# Reshaping a minibinder for a bacterial transferase

The surface this binder covers belongs to a bacterial transferase family protein. It takes in one face of the target's C-terminal helix and the strands and loops beside it, where leucines and aromatic rings lie among charged side chains. The binder has 79 residues and lays two helices across this surface.

Target sequence: MSNRLVNARGMSPVIGEKVFVADNARIISNVEIGDGSSIWYNVVIRGDVMPIRIGKEVNVQDGSVIHGTYEKWGTTLHDRVTIGHLVMLHGCEIGRGTLVGMGSIIMDGCKVGEHCLIGAGTLITEGTEIPPRSLVVGRPGKVKRALTDEEVALLEKSADNYLLYKTWY

Starting binder sequence: QSFLDTIKDPADRLMYQDFLDARKMFFSQSAEIEEEFMRKLEEAEGGGELTEEEVLEEYEEDLEDLMIVFQTILMHIFN

Predicted starting complex, target first:
């Protein structure tokens, strides 16, 4: 655990109960991670310039990077968010239960509502606000339609699955 | 007995059940998309708001969006 949690600028991460942190992940400075969350391999979460706040039962998958903008934007992931592989989150807020598809980039000032599906490889440009229950795809990302109840239920399964997967390690 | 009942590992059962749920969602929604396409195509023939070409474009976009949802969910179920 000690080399995964990095003190910087006089601050160290605060990690909740039953959180999995992969042995080569780096969580740096002003970061808080809520109970039951999982931080996977080669993830970098760097709260040295602005706070990073991660809720309960969030999964941040392999190779993803989370940062913010000095004196302007921190990053917040609300409860039960799924961050797919190789996602870049910089200075944004992601609402409860949203799934951010692998390879996506979400830039400063973005606010993504609850229970959205961000399709793989989507670029959400600076300052964009996405309503709850949206399907968003493309470069630049566009809201294509609302998600159905069935689709939202499938997003919740992703968060549930990672509660199981983290117990393998 | 179903194939699900033959899977003894709880994690494997959960992943298979999630796949079945995702597949059911995909088939259900693709059927709805086809149904709406047929209805809107009839409306276009009767001088409705959309042309037949516009109705086809909408149908293709709806299917593509559904495929993206399905593929994204499957990748997260099995990865």
């Amino acid at each position: 655990m000690s080399n995964r949690l990095v003190n910087a600028r006089g601050m160290s991460p605060v990690i909740g109960e039953k959180v999995f942190v992969a042995d080569n992940a780096r969580i740096i400075s002003n970061v808080e991670i809520g109970d039951g969350s999982s931080i996977w391999y080669n993830v970098v979460i760097r709260g040295d310039v602005m706070p990073i706040r991660i809720g309960k039962e969030v999964n941040v998958q392999d190779g993803s990077v989370i940062h913010g903008t000095y004196e302007k934007w921190g990053t917040t992931l609300h409860d039960r968010v799924t961050i797919g592989h190789l996602v870049m989150l910089h200075g944004c807020e992601i609402g409860r239960g949203t799934l951010v598809g692998m390879g996506s980039i979400i830039m400063d000032g973005c606010k993504v509502g609850e229970h959205c599906l961000i399709g793989a490889g989507t670029l959400i440009t600076e300052g964009t606000e996405i309503p709850p229950r949206s399907l968003v795809v493309g470069r630049p990302g566009k809201v294509k339609r609302a998600l159905t109840d069935e689709e939202v239920a499938l997003l919740e399964k992703s968060a549930d699955n990672y509660l199981l997967y983290k117990t393998w390690y | 007995q179903s194939f699900l009942d033959t899977i003894k590992d709880p994690a494997d059962r959960l992943m298979y059940q999630d796949f079945l749920d995702a597949r059911k969602m995909f088939f259900s929604q693709s059927a709805e998309i086809e149904e709406e396409f047929m209805r809107k195509l009839e409306e276009a023939e009767g001088g409705g708001e959309l042309t037949e070409e516009e109705v086809l474009e909408e149908y293709e976009e709806d299917l593509e969006d559904l495929m993206i949802v399905f593929q994204t969910i499957l990748m997260h179920i099995f990865n």

All structures and changes in binding described here are computed, not measured in the lab. Each design is made from the best one so far, the incumbent, and compared with it.

## Q29F

Gln29, on the binder's first helix, hydrogen-bonds to target Thr148 and Glu150 and rests against Thr148 and Glu151. What happens with phenylalanine here?

Result: The replacement is expected to hurt, and the starting design remains the incumbent. No reliable bound arrangement emerges. A plausible cause is that the ring cannot make glutamine's hydrogen bonds.

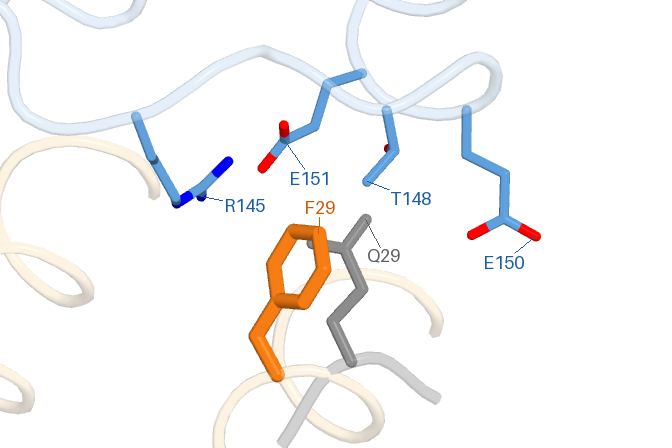
Q29F near target Thr148, Glu150 and Glu151, with the old side chain in gray, the new one in orange and target residues in blue. Throughout, dashed lines are the polar contacts of just the one model drawn; the description keeps to bonds found in a majority of the models.

## A11G

Binder Ala11, early in the first helix, sits against target Trp168. How does glycine, which lacks the methyl group, compare?

Result: Little difference is expected, so Ala11 stays. Gly11 only grazes target Leu164 and Trp168, suggesting that the methyl contact contributes little.

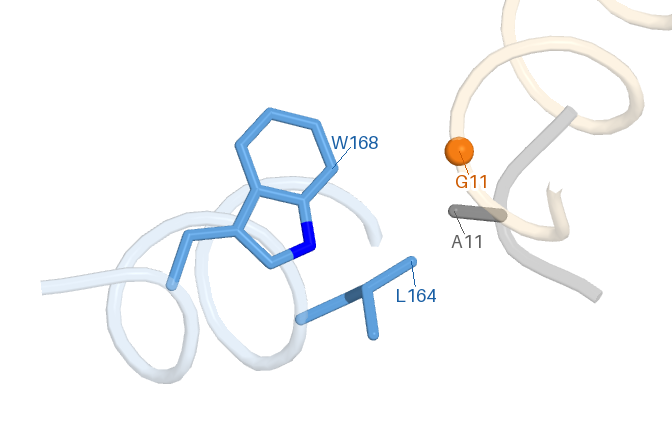
A11G beside target Leu164 and Trp168.

## H76M/I77Q

On the binder's second helix, His76 hydrogen-bonds to target Gln61 and leans on Leu99, while binder Ile77 brushes target Tyr165. What do methionine and glutamine do in their places?

Result: The pair is expected neither to help nor to hurt and is not kept. Met76 contacts target Gly84, Leu99, Gly101 and Met102, and its backbone hydrogen-bonds to Tyr162. Gln77 skims target Asn161 and Tyr165, and binder Asp21 loses its packing against target Lys157. Gains and losses may cancel.

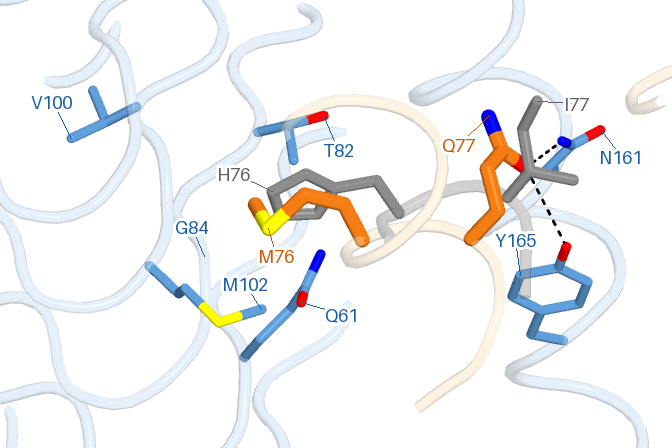
H76M/I77Q among target Gln61, Gly84, Met102, Asn161 and Tyr165.

## D65V

Asp65, on the binder's second helix, lies against Leu135 and Lys144 on the target's strands. How does nonpolar valine fare?

Result: Binding is expected to stay about the same, and Asp65 is retained. Val65 keeps only the Lys144 contact. Binder Gln29 gains a hydrogen bond to target Glu151, perhaps offsetting packing lost by binder Asp21, Gln29 and Val69.

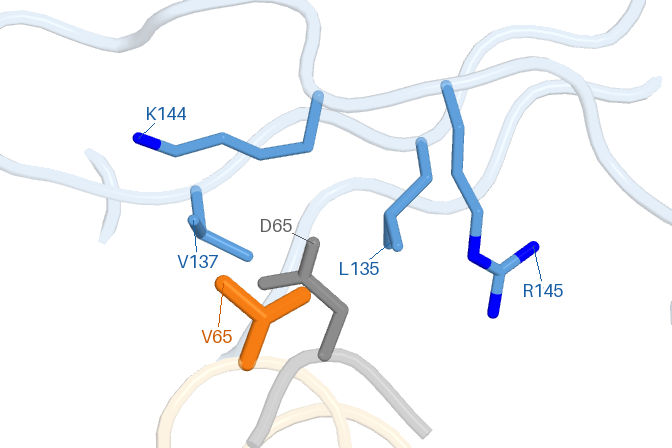
D65V beside target Leu135, Val137, Lys144 and Arg145.

## Q29M

Binder Gln29 hydrogen-bonds to target Thr148 and Glu150, where a loop runs into the helix. What about methionine, which is similarly long and flexible?

Result: Methionine is expected to hurt and is set aside. The binder cannot be placed with confidence. Since a flexible chain and a rigid ring both fare badly, lost polarity is a likelier cause than shape.

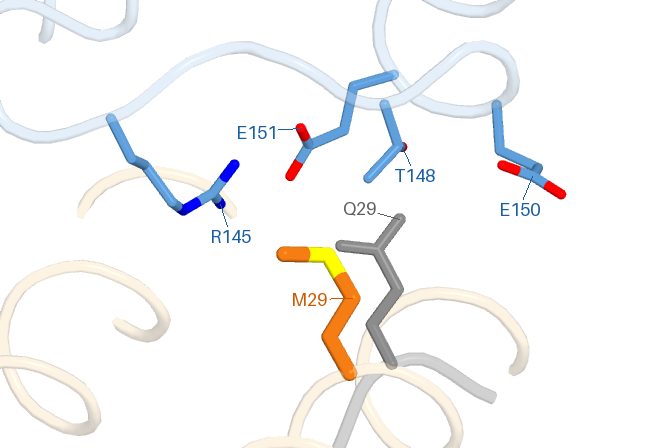
Q29M near target Arg145, Thr148, Glu150 and Glu151.

## Q29E

The amide of binder Gln29 bonds to target Thr148 and Glu150, with Glu151 alongside. What follows if it becomes a negatively charged carboxylate?

Result: This replacement is expected to help, and the design becomes the incumbent. Glu29 keeps the hydrogen bond to Thr148 and the packing against Thr148 and Glu151. That bond may be what phenylalanine and methionine lack. The contacts do not explain the advantage over glutamine, however, since the Glu150 bond is gone and two like charges lie close by.

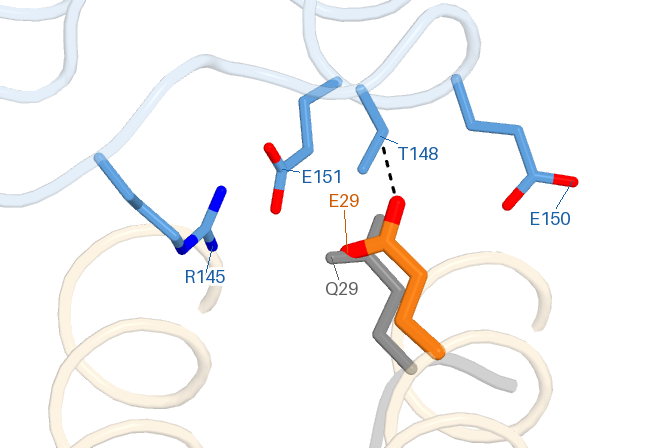
Q29E near target Arg145, Thr148, Glu150 and Glu151.

## M25N/V69E

Met25, on the binder's first helix, lies across target Glu150, Glu151 and Leu154. Val69, on its second, meets target Leu135 and Glu151. How do asparagine and glutamate compare?

Result: The pair is expected to hurt badly and is dropped. No dependable complex is predicted. Polar groups here probably give up both hydrophobic packing and contact with water, though neither replacement can be blamed alone.

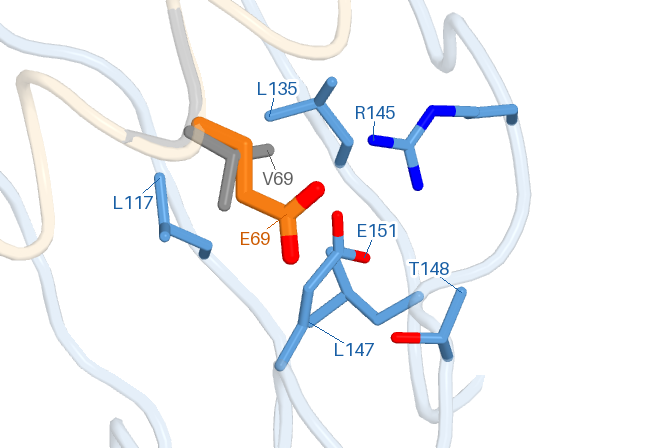
V69E, laid onto the earlier design's pose, near target Leu117, Leu135, Leu147 and Glu151.

## M15R

Binder Met15, in the first helix, rests on target Tyr165. What does arginine change?

Result: No real effect is expected, and Met15 stays. Arg15 makes only glancing contact with target Tyr165 and Trp168, so close packing here seems dispensable.

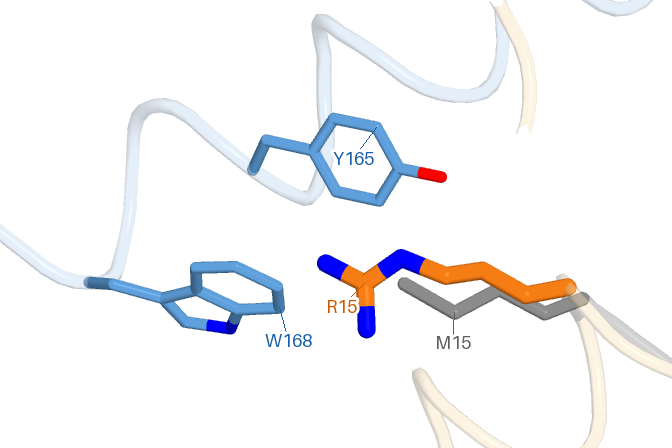
M15R beside target Tyr165 and Trp168.

## I68Y

Ile68, on the binder's second helix, touches Val137 on a target strand. How does the larger tyrosine fare?

Result: It is expected to hurt, so Ile68 remains. Tyr68 contacts target Gly119 and Val137 and hydrogen-bonds to the Ala120 backbone. Meanwhile target Leu117 loses contact with binder Thr72 and Ile73 and gains it with Val69. The bulky ring may shift the helix at a cost the new bond does not repay.

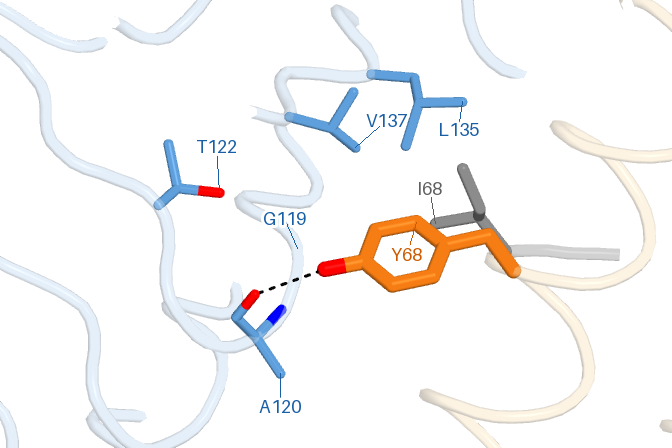
I68Y among target Gly119, Ala120, Leu135 and Val137.

## A22E

Binder Ala22, in the first helix, sits against Leu154 on the target's helix. What happens with glutamate?

Result: The replacement is expected to hurt and is not kept. Glu22 scarcely reaches Leu154, and binder Asp21 stops packing against target Lys157, although binder Val69 and His76 gain contacts. A long, charged side chain probably suits this leucine less well than a methyl group does.

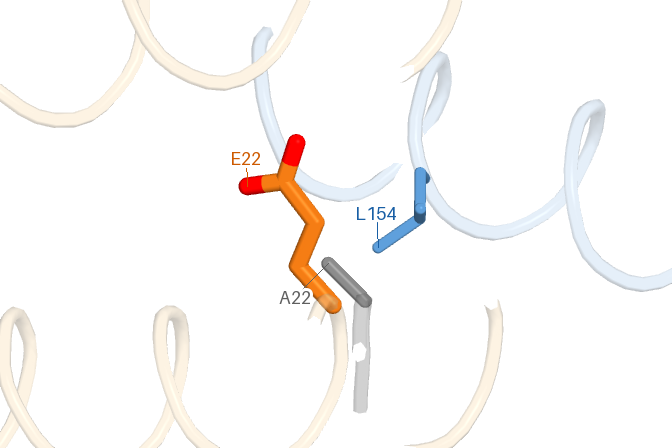
A22E beside target Leu154.

## M25H/V69N

Between them, binder Met25 and Val69 cover target Leu135, Glu150, Glu151 and Leu154. What if they become histidine and asparagine?

Result: This design is expected to hurt severely, and the incumbent stands. Again the binder has no trustworthy placement. Asparagine is uncharged, so the loss of nonpolar packing fits both designs at these positions better than repulsion alone.

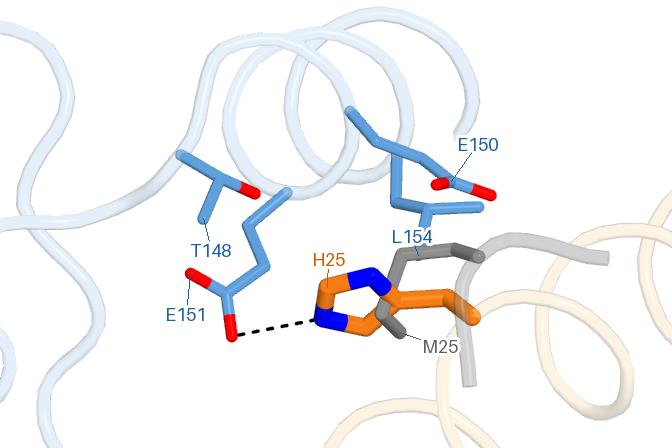
M25H near target Thr148, Glu150, Glu151 and Leu154.

## P10K

Pro10, at the start of the binder's first helix, has no consistent contact with the target. What does lysine do here?

Result: The expected effect is negligible, and Pro10 stays. Lys10 finds no lasting partner either, which probably explains the indifference. Binder Leu14 loses its contact with target Asn161 at no evident cost.

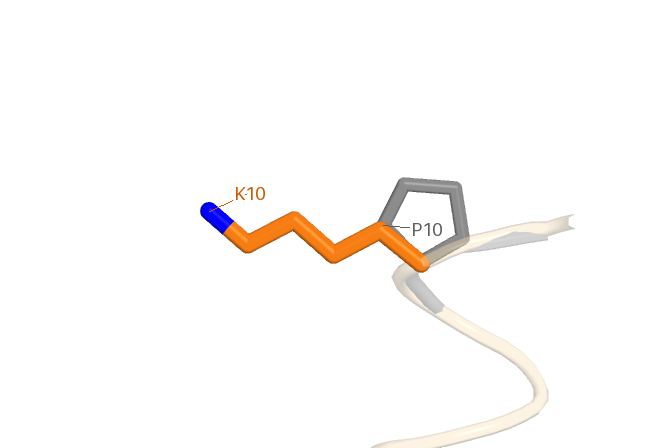
P10K, with no target residue close enough to be drawn.

## L66I/I73L

On the binder's second helix, Leu66 grazes target Arg145 and Glu151, while Ile73 nestles against target Leu117 and Leu154. What comes of swapping each for its isomer?

Result: Together they are expected to hurt, so neither is kept. Both retain their partners, while binder Met25 loses target Glu150 and binder Asn79 gains target His85. Altered branching may disturb the fit, but the contacts give no clear explanation.

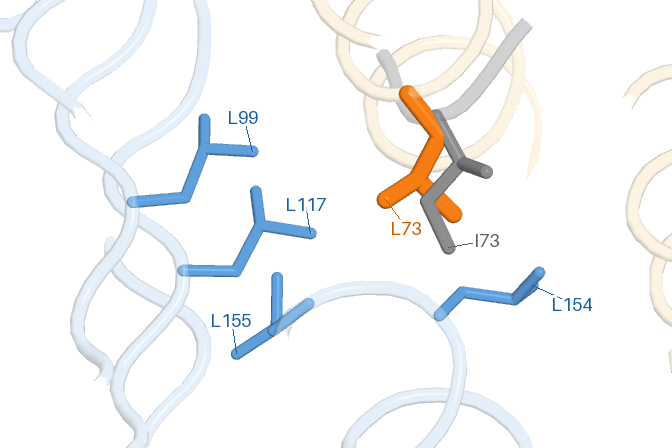
I73L among target Leu99, Leu117, Leu154 and Leu155.

## D18Y

Binder Asp18, in the first helix, lies against target Lys157, forms a salt bridge with it and hydrogen-bonds to Asn161. How does tyrosine compare?

Result: Binding is expected to be much the same, and Asp18 stays. Tyr18 stretches along target Leu154, Lys157, Ser158 and Asn161 and hydrogen-bonds to the Leu154 backbone. Binder Leu14 also reaches target Leu164. Broader packing may compensate for the lost salt bridge.

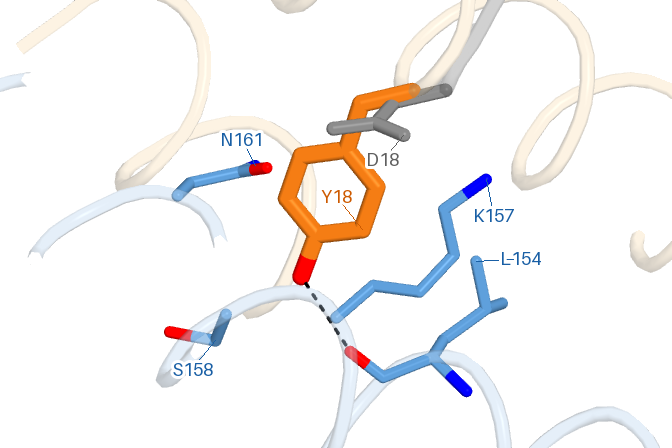
D18Y along target Leu154, Lys157, Ser158 and Asn161.

## T72E

Thr72, on the binder's second helix, touches Leu117 in a target loop. What does the longer, charged glutamate do?

Result: T72E is expected to help and joins Q29E in the incumbent. Glu72 keeps Leu117, adds target Gly119 and Ala120, and hydrogen-bonds to the Ala120 backbone. Binder Asp65 gains target Arg145, binder Val69 takes over Leu117 from Ile73, and binder His76 loses its bond to target Gln61.

A carboxylate is a good partner for an exposed backbone NH, which may explain the gain. Tyr68 also reaches Ala120, but in that design position 72 loses its hold on Leu117.

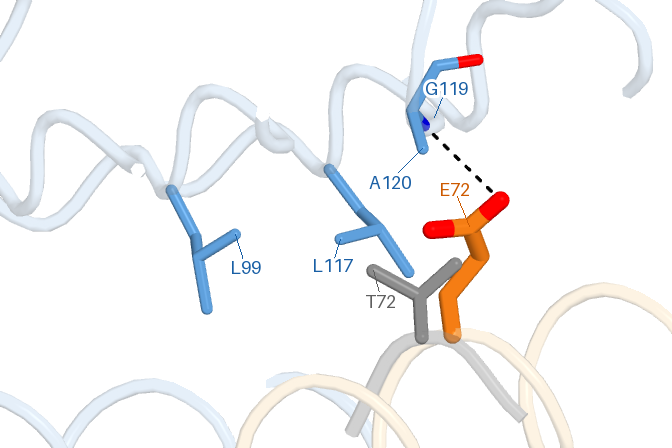
T72E near target Leu99, Leu117, Gly119 and Ala120.

## L14M

Binder Leu14, in the first helix, rests against target Asn161. How does unbranched methionine fare?

Result: The change is expected to hurt, so Leu14 remains. Met14 touches both Asn161 and target Leu164, so the contacts do not account for the decline.

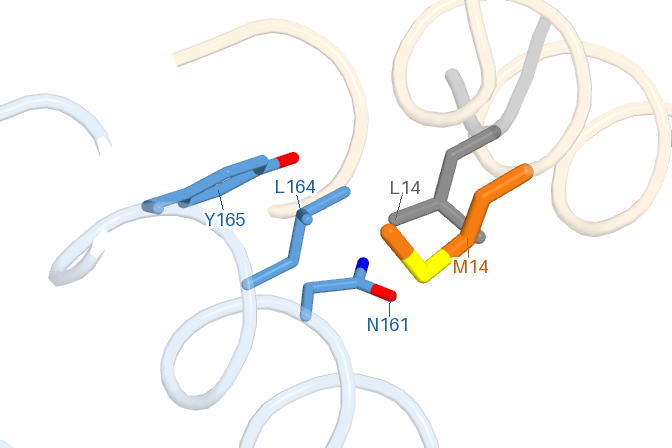
L14M beside target Asn161, Leu164 and Tyr165.

## D18Q/M75R

Binder Asp18 pairs with target Lys157 and hydrogen-bonds to Asn161, while Met75, on the binder's second helix, lies on target Met102. What happens with glutamine and arginine?

Result: The pair is expected to help, and both enter the incumbent. Gln18 keeps the Asn161 bond without the salt bridge, and Arg75 still lies on Met102. Binder His76 now bonds to the backbone of target Ser158 instead of its side chain. Binder Pro10 gains target Leu164, and binder Asp21 loses packing against Lys157. A subtle reseating may be responsible, but the credit cannot be divided between the replacements.

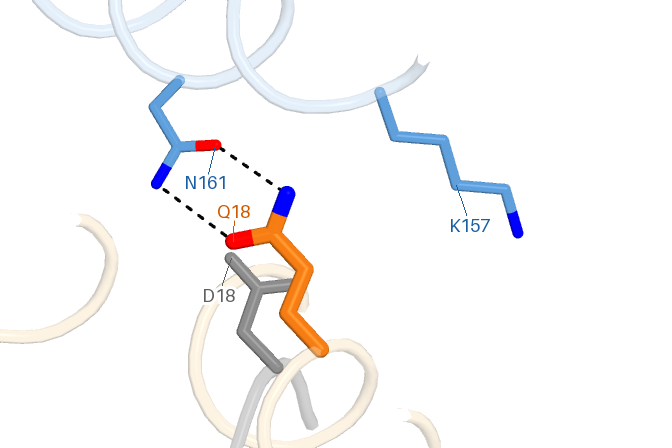
D18Q beside target Lys157 and Asn161.

## D65L

Binder Asp65 now contacts target Leu135, Lys144 and Arg145 and forms a salt bridge with Lys144. What does leucine do in this setting?

Result: Leucine is expected to hurt greatly, and Asp65 stays. Leu65 still touches Leu135 and Lys144 but loses Arg145 and the salt bridge, and binder Pro10 loses target Leu164. D65V may have been harmless because that earlier incumbent had no such bridge to lose, though leucine's different shape could also matter.

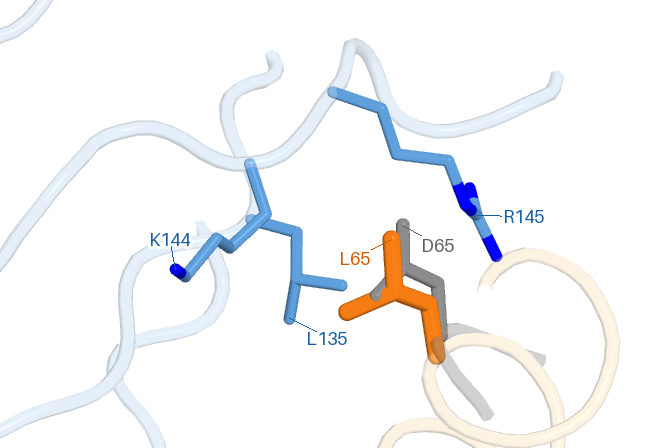
D65L beside target Leu135, Lys144 and Arg145.

## D18Q/Q29E/T72E/M75R

The best design overall carries these four replacements, which together are expected to help greatly relative to the start. Its interface is predicted with confidence.

Final binder sequence: QSFLDTIKDPADRLMYQQFLDARKMFFSESAEIEEEFMRKLEEAEGGGELTEEEVLEEYEEDLEDLMIVFQEILRHIFN

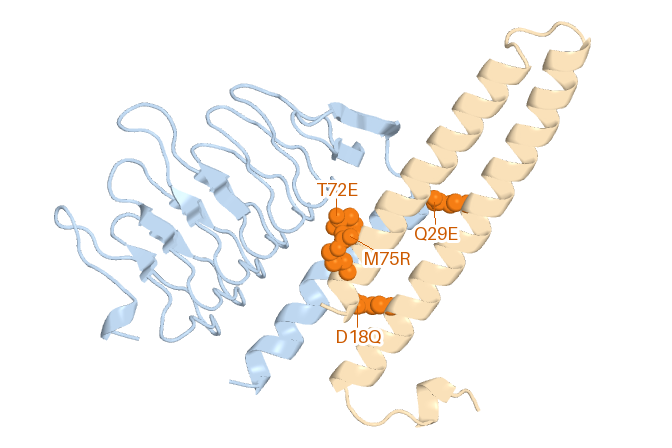
The whole final complex, with the target in pale blue, the binder in pale orange and the side chains changed by D18Q/Q29E/T72E/M75R as orange spheres.

## What this target wants from a binder

The predictions favor a nonpolar center, with binder Met25, Val69 and Ile73 covering target Leu117, Leu135 and Leu154, although these positions are only tested in paired replacements. Around it they favor well-placed acidic side chains on the binder: Glu29 bonding to target Thr148, Glu72 to the backbone of target Ala120, and Asp65 pairing with target Lys144. Binder Gln18 and Arg75, facing target Asn161 and Met102, are favored as a pair. Binder positions 10, 11, 15, 76 and 77 appear tolerant of the replacements tried.

On the binder, the predictions argue against polar residues at 25 and 69 together, nonpolar ones at 29, glutamate at 22, tyrosine at 68, and leucine at 65 once the salt bridge has formed. Even the conservative L14M and L66I/I73L are disfavored, so neither similar chemistry nor an added contact assures better predicted binding.